Editing a minibinder against a RelE/ParE family toxin

The target was a type II toxin-antitoxin system RelE/ParE family toxin from the Telluria group.

Target sequence: MCAASVKQAKRTVRWSAAAQRALDQTMAHINAQDYSTGLLVLQRVSKVIDLLSTQPDIGTPTYLPALRRYPVPKTGHTIEYRVTANDIVIVR

Starting binder sequence: SPQEEVDRLRFRLRLLMIELLQVMNRDGPAAHKGPARERAESLIAQIREVIRQLRERVPGSPFFKALVKIFKAIMKEYDELGKQN

Predicted complex (target, then binder):
């Protein structure tokens, strides 16, 4: 009989249609001469998503029990996400 | 509609680039070895195909040109990881 508690390293990340549109709109103002800003945004988003996939508790709780917020550093944007049993759903 | 297809391709491209960046962040130089390398190469191939489809649809778009430059910068960083010898 095994009683060991196992921490899962990673949840699957899914993006809502609203979050997809929000990311696209955020990126829509990038022109060819300012691609470095776009790269930074993607790099920072990728790091936050990776962090949330393993540590979903670090976001700030909202009044909705499963809904949390986490800022994307130096972008002025905040990711809103829902934690489920096996998934993180980016809602924003 | 044609605009909906462009929108799908734009999001898919961004998602694929995020996934490639995640492989690089998680594995560092090991992204050039084993399963991580296979994942990275698969993502790169898929990115190139989406870029090809976008070029056919919106070749003069400034956002498309910016996305291509972002991808080239990501590839430069990926190649740098492989120089760990």
């Amino acid at each position: 009989m095994c009683a060991a508690s196992v921490k899962q390293a990673k949840r699957t990340v899914r993006w809502s249609a609203a979050a997809q549109r929000a990311l696209d709109q955020t990126m829509a103002h990038i022109n060819a001469q300012d691609y470095s800003t776009g790269l930074l945004v993607l790099q920072r988003v990728s790091k936050v998503i990776d962090l949330l996939s393993t540590q979903p508790d670090i976001g700030t709780p909202t009044y909705l029990p499963a809904l949390r917020r986490y800022p994307v550093p130096k972008t002025g944007h905040t990711i809103e996400y829902r934690v489920t049993a096996n998934d993180i759903v980016i809602v924003r | 509609s044609p605009q909906e297809e462009v929108d799908r391709l734009r999001f898919r491209l961004r998602l694929l680039m995020i996934e490639l960046l995640q492989v690089m962040n998680r594995d560092g130089p090991a992204a050039h070895k084993g399963p991580a390398r296979e994942r990275a190469e698969s993502l790169i191939a898929q990115i190139r195909e989406v870029i090809r489809q976008l070029r056919e649809r919106v070749p003069g778009s400034p956002f498309f040109k910016a996305l291509v430059k972002i991808f080239k910068a990501i590839m430069k960083e990926y190649d740098e990881l492989g120089k760990q010898n």

All structures and outcomes here came from computed predictions of the interface, with no affinities measured.

Step 1 made p.Phe11Leu in helix 1 of the starting binder, the first template, where Phe11 lay against the target's Trp15 and Gln20. With this edit, predicted binding suffered, and Phe11 was kept. The variant could not be placed reliably on the target, so its contacts were unknown. Leucine may have been too small to replace the broad aromatic face beside the tryptophan.

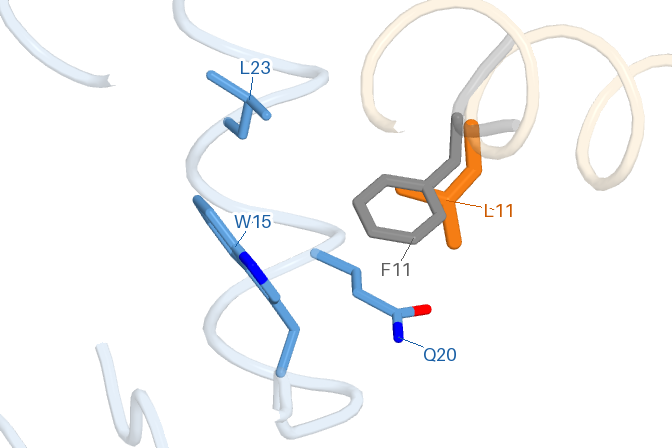
The p.Phe11Leu edit, with the old side chain in gray, the new one in orange, and target residues Trp15, Gln20 and Leu23 in blue. Only one of the repeated predictions is pictured each time, with dashes for its possible hydrogen bonds; the description keeps to bonds found in a majority of the models.

Step 2 combined p.Ile18Asn in helix 1 with p.Ile70Thr and p.Ala73Val in helix 3. Ile18 had rested on target Leu42 and Ser46, and Ile70 on target Tyr35, Gly38 and Leu39, while Ala73 only grazed target Tyr35 and Leu39. For this variant, binding was expected to decrease relative to the template, and the edits were dropped. No dependable model of the complex emerged. Making two hydrophobic contact residues polar was a plausible cause, but the three edits could not be judged separately.

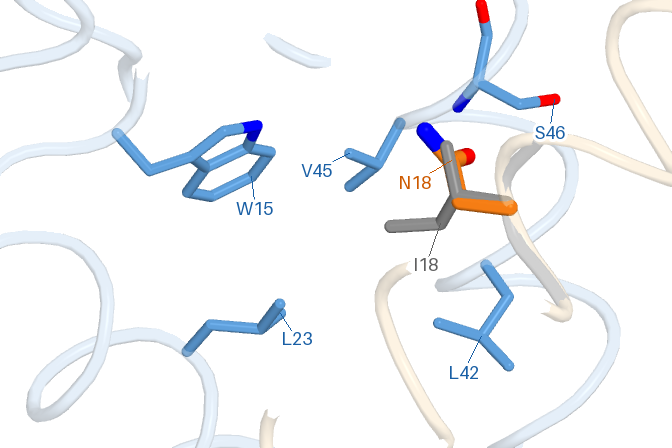
The p.Ile18Asn edit, with the variant overlaid on the template's pose, near target Trp15, Leu42 and Ser46.

Step 3 made p.Ala73Ile alone, at the helix 3 alanine that lightly touched target Tyr35 and Leu39. What this edit did to modelled binding was weaken it, so Ala73 stayed. The binder's placement was again uncertain. Both variants with a larger, branched residue here fared worse, which suggested that there was little spare room.

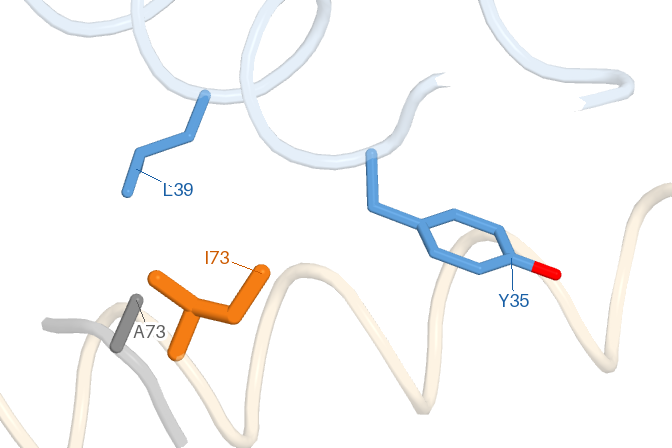
The p.Ala73Ile edit beside target Tyr35 and Leu39.

Step 4 made p.Phe63Arg in helix 3, where the phenylalanine had no consistent contact with the target. The predicted outcome was a gain in binding, and the variant became the template. Arg63 settled against target Ala28, and binder Ile18 picked up a contact with target Trp15. The long, flexible arginine probably reached a part of the surface that the rigid ring had left unused.

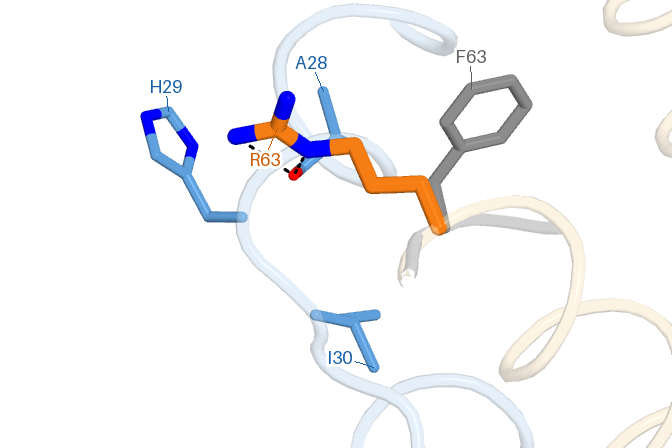
The p.Phe63Arg edit with target Ala28, His29 and Ile30.

Step 5 made p.Ala66Met in helix 3, where the template's alanine only brushed target Ile30, Asn31, Ala32 and Tyr35. With this edit built in, the target was predicted to find the binder a tighter partner, and Met66 was carried forward. It packed against target Ile30, Ala32 and Tyr35. The longer nonpolar side chain likely filled space between the target's loop and the tyrosine that a methyl group could not span.

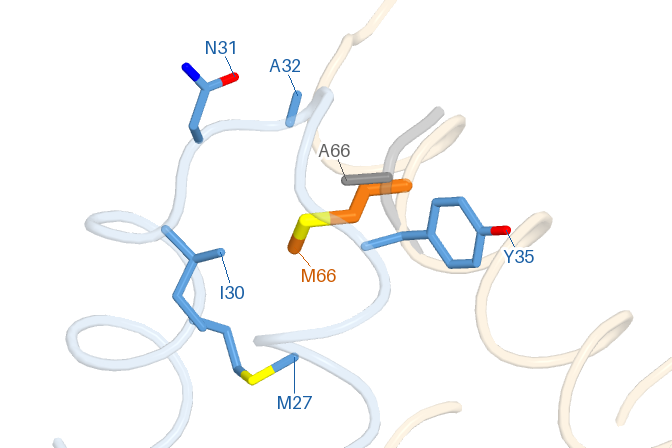
The p.Ala66Met edit among target Ile30, Asn31, Ala32 and Tyr35.

Step 6 made p.Glu19Gln, at a helix 1 position with no lasting target contact. Computed binding was unaffected, and the template stood. Gln19 made no stable contact either, so the lost negative charge presumably mattered little to the interface.

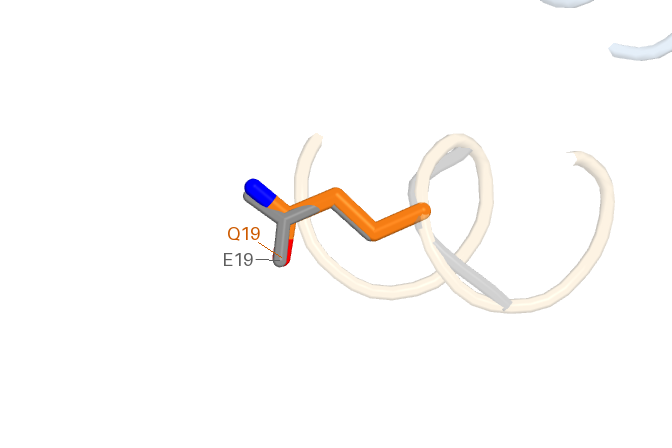
The p.Glu19Gln edit, with no target residue near enough to show.

Step 7 made p.Glu77Lys in helix 3, reversing the charge of a residue hydrogen bonded to target Gln43. Binding of this variant was expected to stay about level with the template, and Glu77 was retained. Lys77 only skimmed target Leu39 and Gln43, and binder Arg63 lost its contact with target Ala28. Neither that contact nor the hydrogen bond appeared essential, so packing on Ala28 may not have been the whole benefit of Arg63.

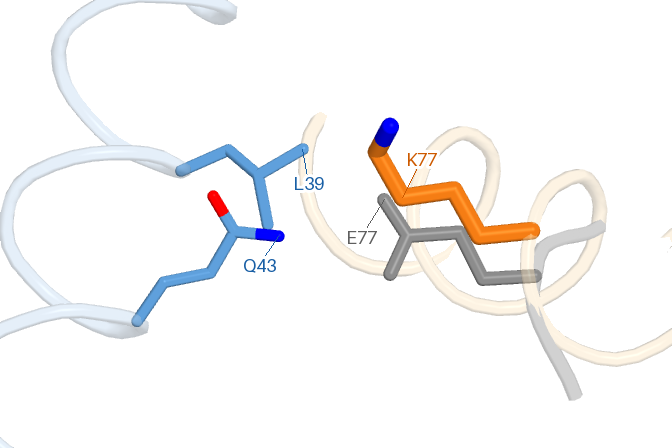
The p.Glu77Lys edit near target Leu39 and Gln43.

Step 8 made p.Arg14Met in helix 1. Arg14 had lain along target Leu23, Asp24 and Met27 and formed a salt bridge with that aspartate. The edit's effect on predicted binding was to strengthen it, giving a new template. Met14 kept the same neighbours without the salt bridge. Binder Phe11 gained packing on target Leu23, and binder Arg63 hydrogen bonded to the backbone of target Asp24, although binder Asp7 also came near that like-charged residue. Methionine probably suited the hydrophobic leucine and methionine opposite, and removing one arginine may have let the other approach.

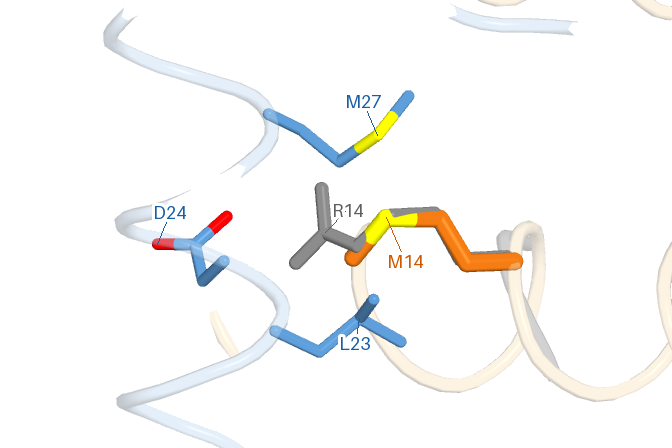
The p.Arg14Met edit against target Leu23, Asp24 and Met27.

Step 9 made p.Lys69Arg in helix 3, where the lysine leaned on target Tyr35. The outcome was no real change in modelled binding, and Lys69 remained. Arg69 leaned on the same ring, suggesting that either long, positively charged side chain could serve.

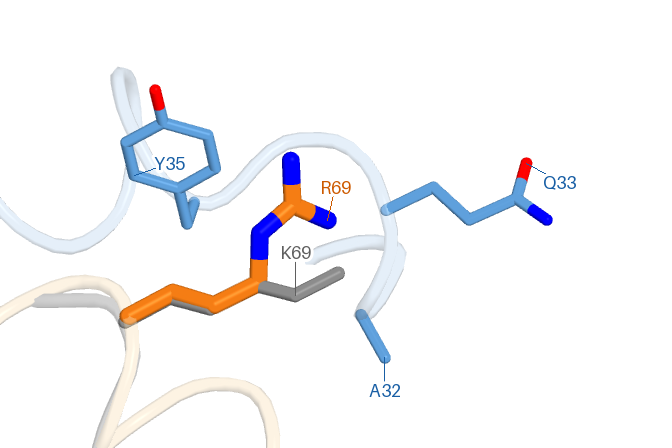
The p.Lys69Arg edit with target Ala32, Gln33 and Tyr35.

Step 10 made p.Ile18Tyr in helix 1, where the isoleucine sat against target Trp15, Leu42 and Ser46. The target was predicted to find this binder a far looser partner, and the edit was discarded. Tyr18 touched target Ser46 and Ile49 but no longer packed against Trp15 or Leu42. Binder Gln22 lost its contact with target Ser46, and binder Asn25 lost its contacts with target Ser46 and Lys47. The bulky ring probably did not fit and pushed this stretch of helix away.

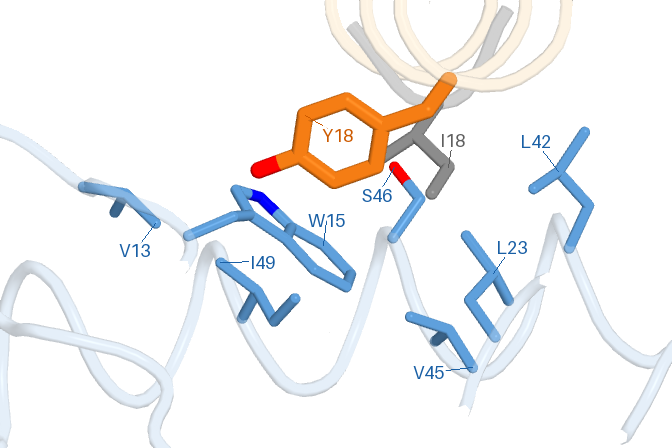
The p.Ile18Tyr edit among target Trp15, Leu42, Ser46 and Ile49.

Step 11 made p.Asn25Leu in helix 1, replacing a residue that hydrogen bonded to target Ser46 and rested on target Lys47. As for predicted binding, it was essentially unaffected, and the template kept Asn25. Leu25 held the packing against the lysine but gave up the hydrogen bond, which therefore seemed dispensable or easily offset.

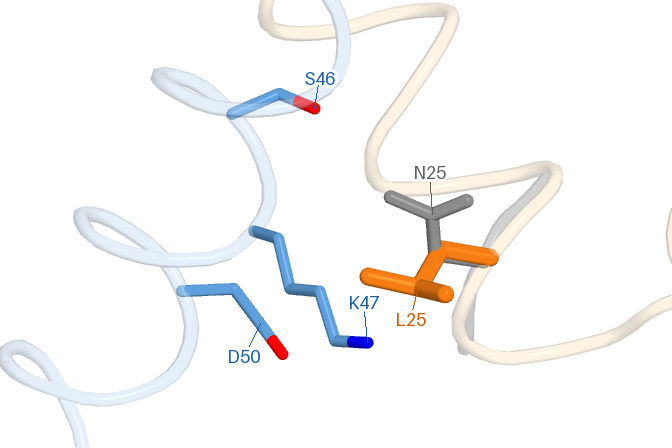
The p.Asn25Leu edit near target Ser46, Lys47 and Asp50.

Step 12 repeated p.Glu19Gln on the current template, in which Glu19 still did not engage the target. Binding was expected to stay level, and the edit was not adopted. Gln19 also stayed out of contact, which probably explained the lack of effect.

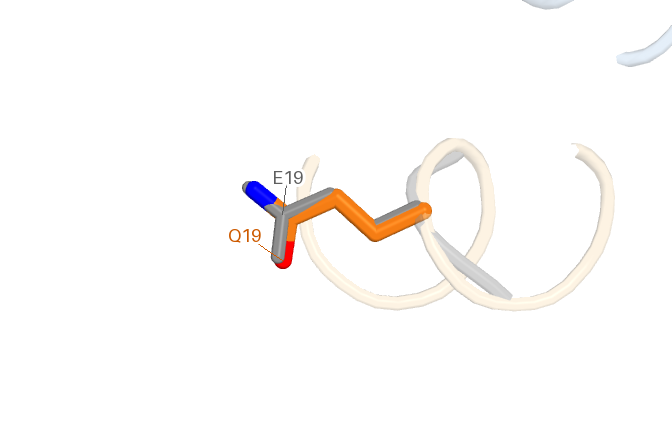
The p.Glu19Gln edit, with no target residue within drawing range.

Step 13 combined p.Glu4Ala and p.Asn25Glu in helix 1 with p.Lys33Leu in a loop. Asn25 had hydrogen bonded to target Ser46 and touched target Lys47, whereas binder Glu4 and Lys33 had no regular partners on the target. What the edits together did to computed binding was strengthen it, and all three entered the template. Glu25 lay against target Lys47 without the former hydrogen bond, while Ala4 and Leu33 remained off the interface. A negative charge near that lysine may have helped, but no salt bridge was seen there, and no edit was tested alone.

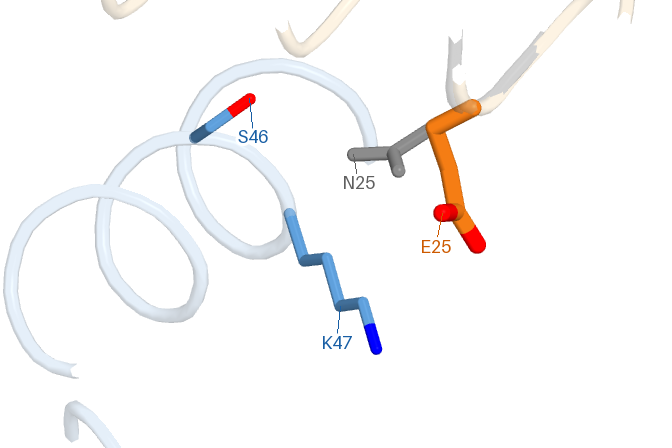
The p.Asn25Glu edit beside target Ser46 and Lys47.

Step 14 applied p.Glu19Gln to this new template, where the helix 1 glutamate again lacked a persistent target contact. The predicted outcome was no real change in binding, so Glu19 stayed. The glutamine found no partner, consistent with a position outside the binding surface.

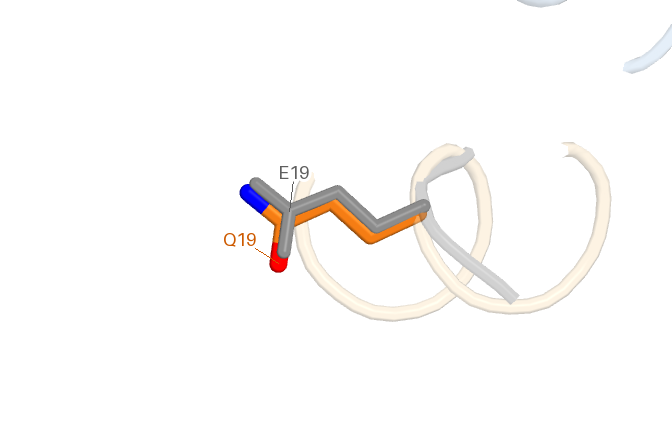
The p.Glu19Gln edit, with no target residue close enough to appear.

Step 15 retried p.Lys69Arg, at the helix 3 lysine that still lay on target Tyr35. The target was expected to find the binder a practically unchanged partner, and the edit was left out. Arg69 preserved the tyrosine contact, and its larger charged group apparently added nothing.

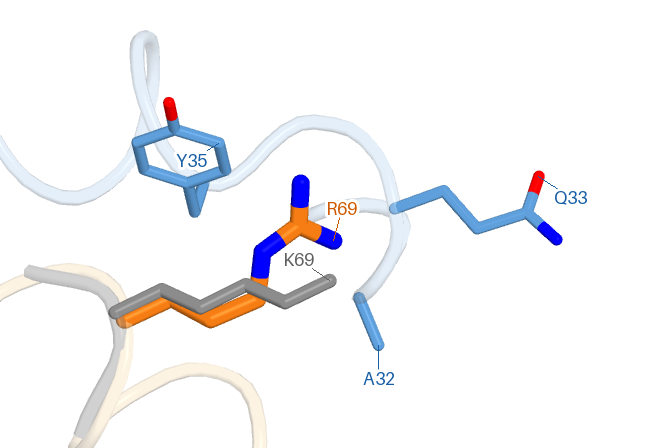
The p.Lys69Arg edit near target Ala32, Gln33 and Tyr35.

Step 16 made p.Asp7Glu in helix 1, where the aspartate sat close to the like charge of target Asp24. With this edit, modelled binding was about the same, and Asp7 was retained. Glu7 had no steady contact with the target, so the repulsion it avoided was probably weak to begin with.

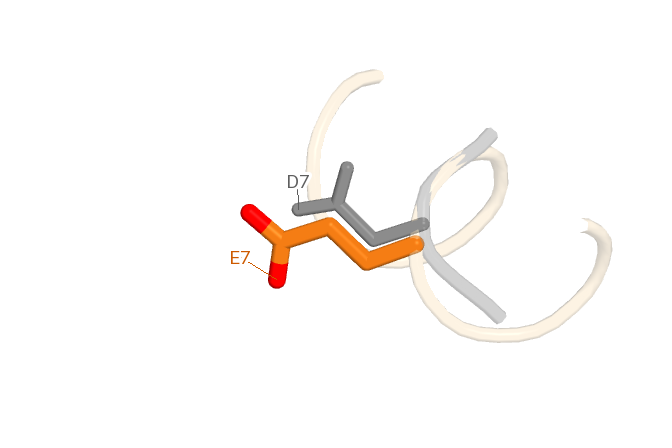
The p.Asp7Glu edit, with no target residue near enough to draw.

The best design overall was the template from step 13, carrying p.Glu4Ala, p.Arg14Met, p.Asn25Glu, p.Lys33Leu, p.Phe63Arg and p.Ala66Met. Its predicted binding was far better than that of the starting binder, and its interface was modelled with confidence.

Final binder sequence: SPQAEVDRLRFRLMLLMIELLQVMERDGPAAHLGPARERAESLIAQIREVIRQLRERVPGSPRFKMLVKIFKAIMKEYDELGKQN

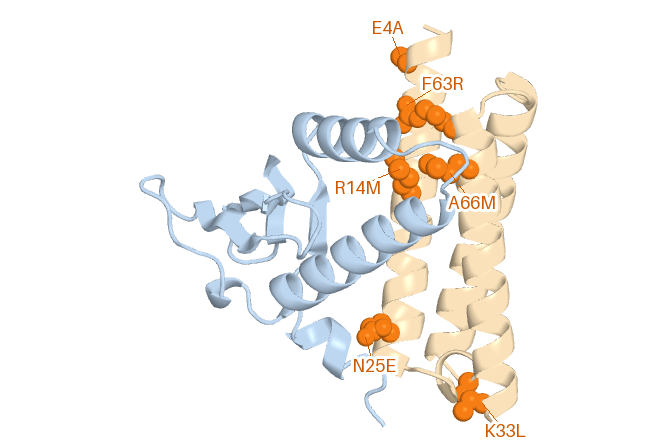
The whole final complex, with the target in pale blue, the binder in pale orange, and side chains that differ from the start as orange spheres.

For this target, the predictions favored a closely fitted hydrophobic face built from two binder helices. On helix 1, that meant aromatic Phe11 against target Trp15 and Leu23, flexible Met14 against target Leu23 and Met27, and compact Ile18 against target Leu42 and Ser46. On helix 3, it meant Met66 reaching target Ala32 and Tyr35, Ile70 over target Tyr35, Gly38 and Leu39, and a small residue at position 73.

Around that face, the predictions favored arginine at binder position 63, which in the final model joined binder Arg10 in forming salt bridges with target Asp24. Binder Arg26 paired with target Asp50, although Arg10 and Arg26 were never varied. Binder positions 7, 19, 25, 69 and 77 tolerated the substitutions tried. The changes the predictions argued against were shrinking Phe11, enlarging Ala73, probably making Ile18 and Ile70 polar, and above all placing a bulky tyrosine at position 18.